# Nanobody variants against a xylose isomerase-like TIM barrel protein

The target is a xylose isomerase-like TIM barrel protein from Actinomycetes.

Target sequence: MDRLVVALEGNPTTSILSAMRASAERLAGRRGWVIDPPRFLDQSDASGARWVGFGLQLYTALPPWGDEIDPGVDRAHLEEVKELAGEVCRLSEEHGVSFQVEFAGELVGMVERGRMDSGLEDTLIGEWERTLNHAKRRH

Starting nanobody (VHH), numbered sequentially along the chain: QVQLQESGGGLVQAGGSLRLSCAASGNTDIIDIMGWYRQAPGKEREFVAGIRYALKKRADSVKGRFTISRDNAKNTVYLQMNSLKPEDTAVYYCAAGDVDDGAEYWGQGTQVTVSS

All structures here are predicted, and the binding outcomes are computed from them rather than measured.

1. K57L, in CDR2, is predicted to bind more weakly than the starting design. Binder K57 forms a salt bridge with target D2 and rests against target L62. Leucine keeps a hydrocarbon surface but cannot pair with an acid, which may be why the model finds no reliable placement for this variant. K57 stays.

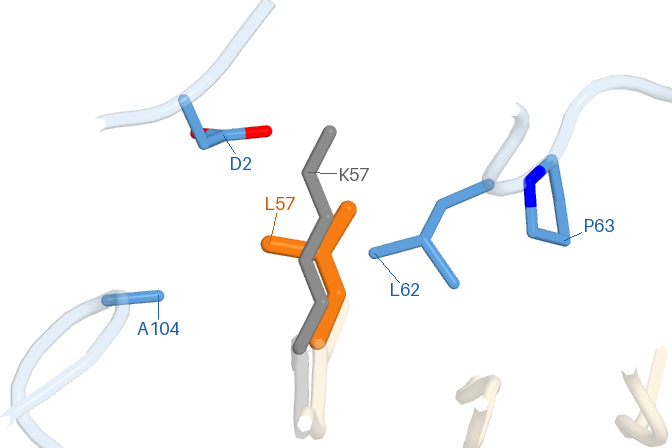
K57L beside target D2 and L62, with the old side chain in gray, the new one in orange and target residues in blue. These views use one predicted model apiece and draw its polar contacts as dashes; the description keeps to bonds found in a majority of the models.

2. With Y53N in CDR2, the nanobody is far less likely to bind, by the model. The Y53 ring lies against a helical patch made of target L124, E127, W128 and T131. Asparagine is probably too small and polar to cover that surface, although the variant's pose is too uncertain to read. Y53 stays.

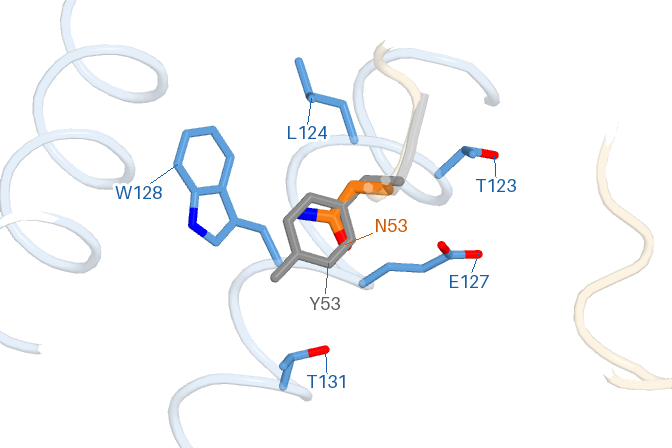
Y53N laid onto the earlier design's pose, near target L124, E127, W128 and T131.

3. R58Y in CDR2 and G97F in CDR3 together leave predicted binding about the same. Binder position 58 trades its salt bridge with target E106 for ring contact with the same residue. G97 only grazes target W65, and the much larger F97 finds no consistent partner. The starting design remains the best design so far.

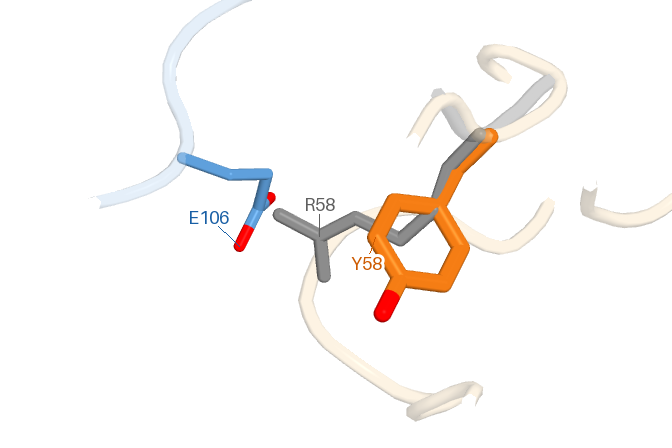
R58Y next to target E106.

4. I30T in CDR1, combined with R58Y, is predicted to bind more tightly. Where I30 leans on target R138, the smaller, more polar T30 sits against target H134 and A135. Y58 again rests on target E106. In CDR3, D100 gains contact with target A135, while D98 loses its salt bridge to target R138. Comparison with variant 3 suggests that threonine suits this helix end, but G97F clouds that comparison. Both changes are carried forward.

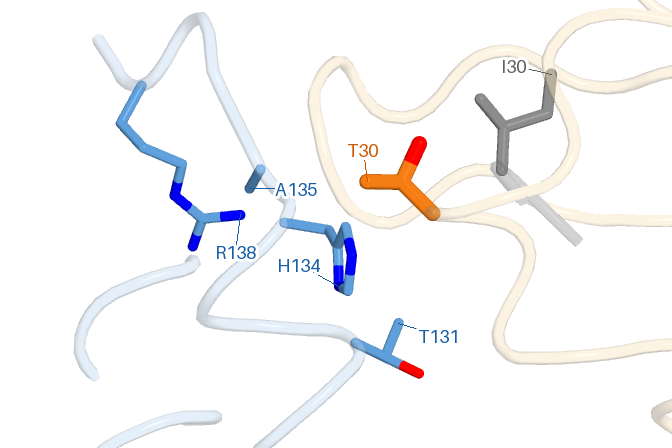
I30T near target H134, A135 and R138.

5. G50F and Y53K in CDR2, with D100S in CDR3, give much weaker predicted binding than the best design so far. Before the changes, G50 skims target W65, Y53 covers its helical patch, and D100 touches target A135 and hydrogen-bonds to the backbone of target K136. No dependable pose emerges afterwards. Loss of the Y53 ring is a plausible cause, given variant 2, but the three changes cannot be separated. None is kept.

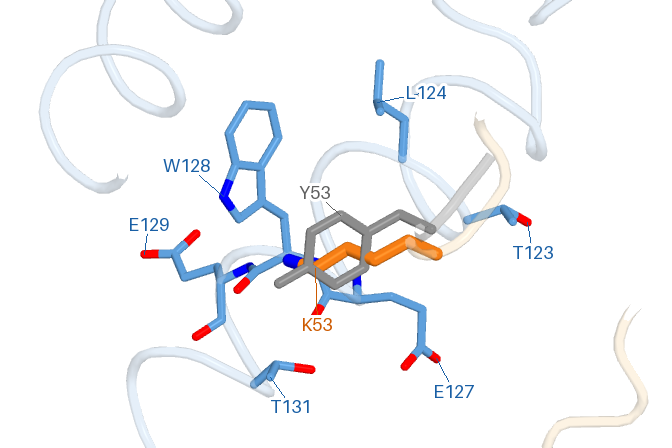
Y53K laid onto the earlier design's pose, among target L124, E127, W128 and T131.

6. G35H, in CDR1, makes binding far less likely, by the model. G35 has no side chain and only brushes target W65. The variant docks differently, with H35 hydrogen-bonded to target W51. One reading is that glycine leaves room for target W65, and an imidazole ring crowds that arrangement. G35 stays.

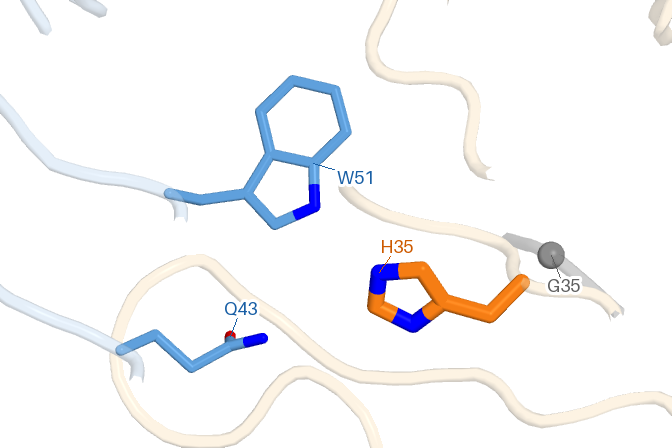
G35H near target Q43 and W51, with the old binder laid onto the new pose.

7. The variant with L55Y in CDR2 and V99L in CDR3 is predicted to bind much more weakly. L55 nestles against the hydrophobic target residues F103 and L124, and V99 meets target L132. Both replacements are larger, and tyrosine also adds a polar hydroxyl. Crowding at either site is possible, but the model cannot place the variant with any certainty. Both changes are dropped.

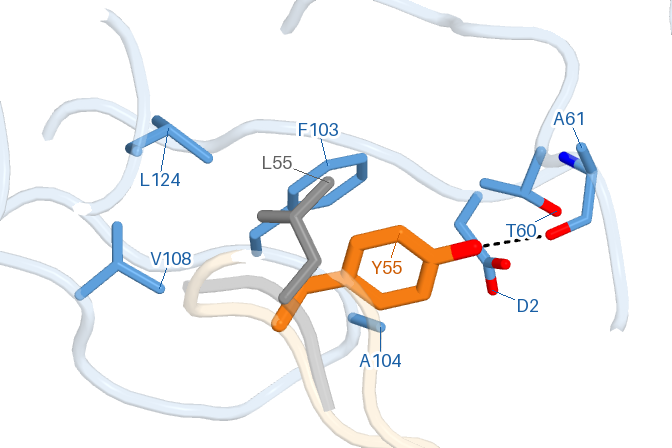
L55Y among target T60, F103, V108 and L124.

8. R52S and Y53K in CDR2, together with D100L, leave the nanobody far less likely to bind, by the model. The changes remove the arginine that touches target L62 and pairs with target D74, the ring on the helical patch, and the carboxylate near target K136. The new pose is unreliable, so the cost of each is unclear, though this is again a variant without Y53. The design from variant 4 stands.

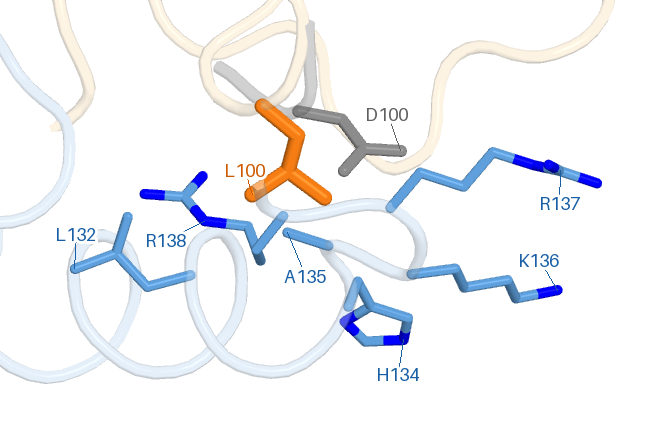
D100L laid onto the earlier design's pose, beside target A135, K136 and R138.

9. E104T, in CDR3, is predicted to tighten binding. E104 lies against target P63 and P64, whereas the shorter, neutral T104 makes only a glancing contact with target W65. Elsewhere, binder D29 gains a backbone hydrogen bond with target R130. Removing a charge from beside a largely nonpolar stretch of loop may help, but the local contacts do not clearly explain the gain. T104 is carried forward.

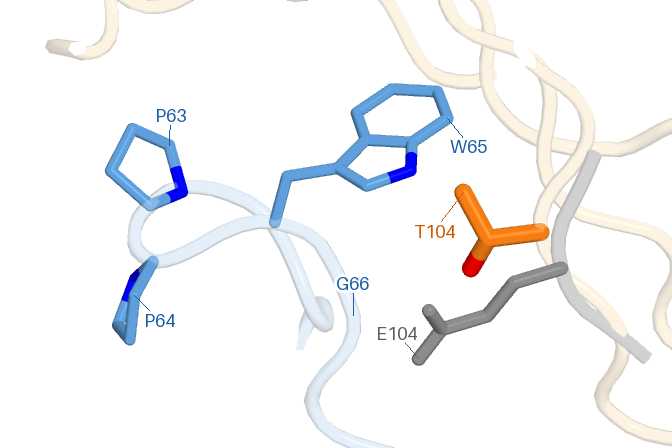
E104T alongside target P63, P64, W65 and G66.

10. I33T in CDR1, G50F in CDR2 and G97Y in CDR3 make binding more likely, by the model. T33 keeps the contact that I33 has with target W65 but gives up target A61. The two glycines hardly reach the target, while F50 now presses against target W65 and Y97 covers target L62 and P63. Binder F47 shifts from target P63 to W65, Y37 gains target P64, R52 gains target W128, and D100 loses its packing against target K136. The new rings probably enclose the hydrophobic loop more fully, perhaps with room made by the smaller T33. All three changes enter the best design so far.

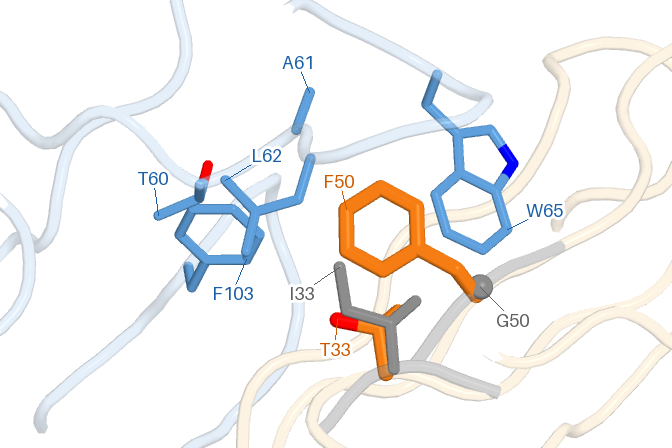
I33T and G50F around target A61, L62 and W65.

11. Y53W is predicted to bind far more weakly. Tryptophan retains the contacts with target L124, E127 and W128 but misses target T131. Its CDR2 neighbors also rearrange: R52 leaves target W128 and hydrogen-bonds to the backbone of target T60, A54 moves from target T123 to V108, and L55 loses target V108. The bulkier ring seems to disturb the fit of the loop, so aromatic character alone appears insufficient. Y53 stays.

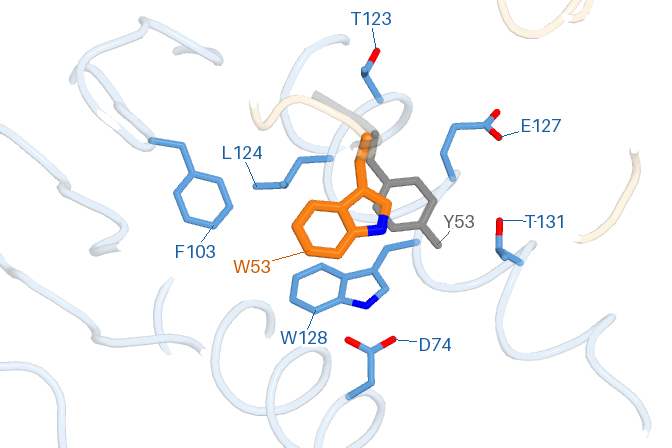
Y53W with target L124, E127, W128 and T131.

12. Pairing T30E with D100W makes the nanobody much less likely to bind, by the model. E30 keeps the contacts of T30 with target H134 and A135, adding a hydrogen bond to the histidine and a salt bridge to target R138. W100 still touches target A135 and extends to target R138 and H139. These added contacts do not explain the drop, and they show that a fuller interface need not be predicted to bind better. Neither change is kept.

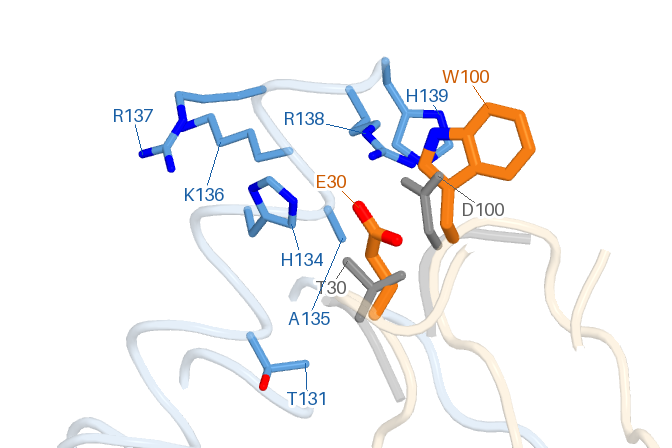
T30E and D100W near target H134, A135, R138 and H139.

13. Y97K and T104Y, both in CDR3, weaken predicted binding. K97 lies by target A61 and E68, abandoning the target L62 and P63 surface that Y97 covers. T104, which by now touches target P64, gives way to a tyrosine that meets target W65 and hydrogen-bonds to the backbone of target G66. Losing the ring at 97 may outweigh these additions, though either change could be responsible. Both are dropped.

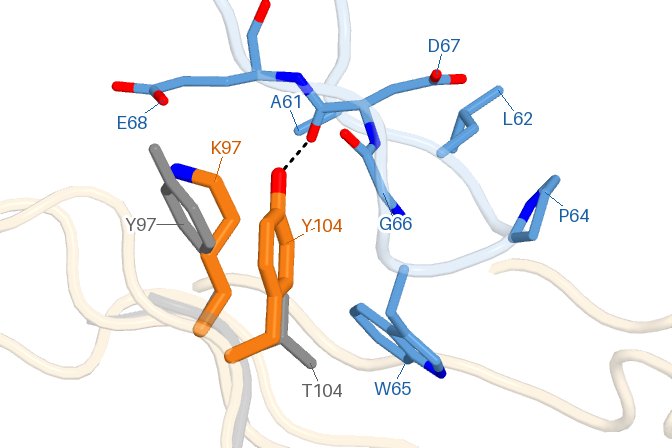
Y97K and T104Y along target A61, L62, P64, W65, G66 and E68.

14. T30I, F50G and T104E restore three starting residues, and the variant is predicted to bind far more weakly. I30 returns to target R138 in place of target H134 and A135. G50 gives up the ring contact with target W65, and E104 has no stable partner where T104 meets target P64. Binder Y37, F47 and R52 also lose the contacts gained in variant 10. The result supports T30, F50 and T104 as a group, and they stay.

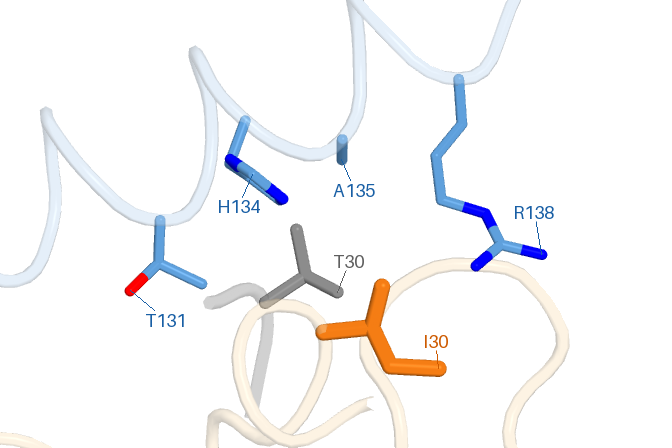
T30I beside target H134, A135 and R138.

15. With Y58R, Y97F and D100S, binding is less likely, by the model. R58 replaces ring contact with a salt bridge to target E106. F97 covers target L62 and P63 just as Y97 does, and S100 keeps target A135 while adding a hydrogen bond to target R138. The contacts offer no clear reason for the decline, and the changes are not kept.

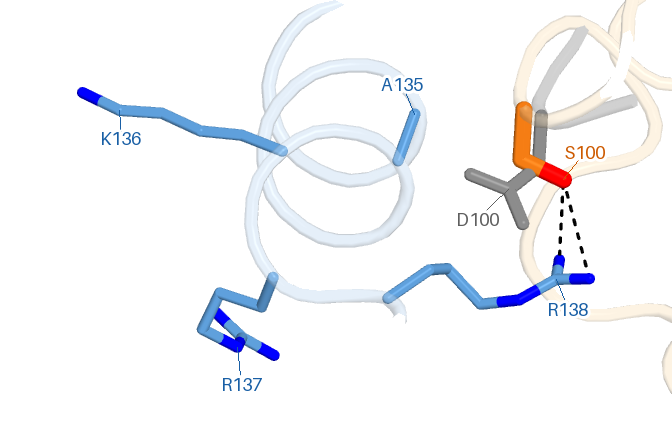
D100S near target A135, K136 and R138.

The best design overall is variant 10, which carries I30T, I33T, G50F, R58Y, G97Y and E104T. It is predicted to bind far more tightly than the starting nanobody, and its interface is modelled with confidence.

Final sequence: QVQLQESGGGLVQAGGSLRLSCAASGNTDTIDTMGWYRQAPGKEREFVAFIRYALKKYADSVKGRFTISRDNAKNTVYLQMNSLKPEDTAVYYCAAYDVDDGATYWGQGTQVTVSS

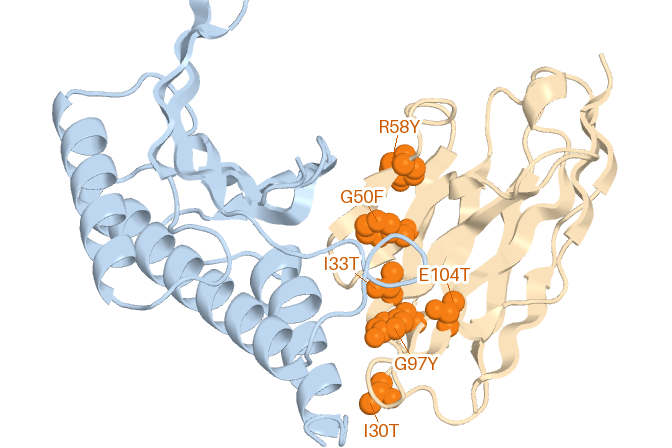
The final complex, with the target in pale blue, the binder in pale orange and the side chains that differ from the start as orange spheres.

The predictions favor a binder that covers two largely hydrophobic surfaces of this target. The target loop from L62 to W65 takes aromatic side chains: binder F50 and Y97, supported by framework Y37, F47 and W106, with small residues at 33, 35 and 104. The target surface around F103, L124 and W128 takes a closely fitted CDR2, with Y53 flanked by A54 and L55. Tyrosine is strongly preferred at 53 over both asparagine and tryptophan.

Around these surfaces, the favored design keeps positive charges at binder R52 and K57, facing target D74 and D2. It also places Y58 on target E106 and a compact T30 against target H134 and A135. The predictions argue against replacing Y53, putting a bulky residue such as histidine at 35, removing the charge at 57 or returning glutamate to 104. Larger residues at binder positions 30, 55, 99 and 100, and lysine at 97, also look unfavorable, though that evidence comes only from combined changes.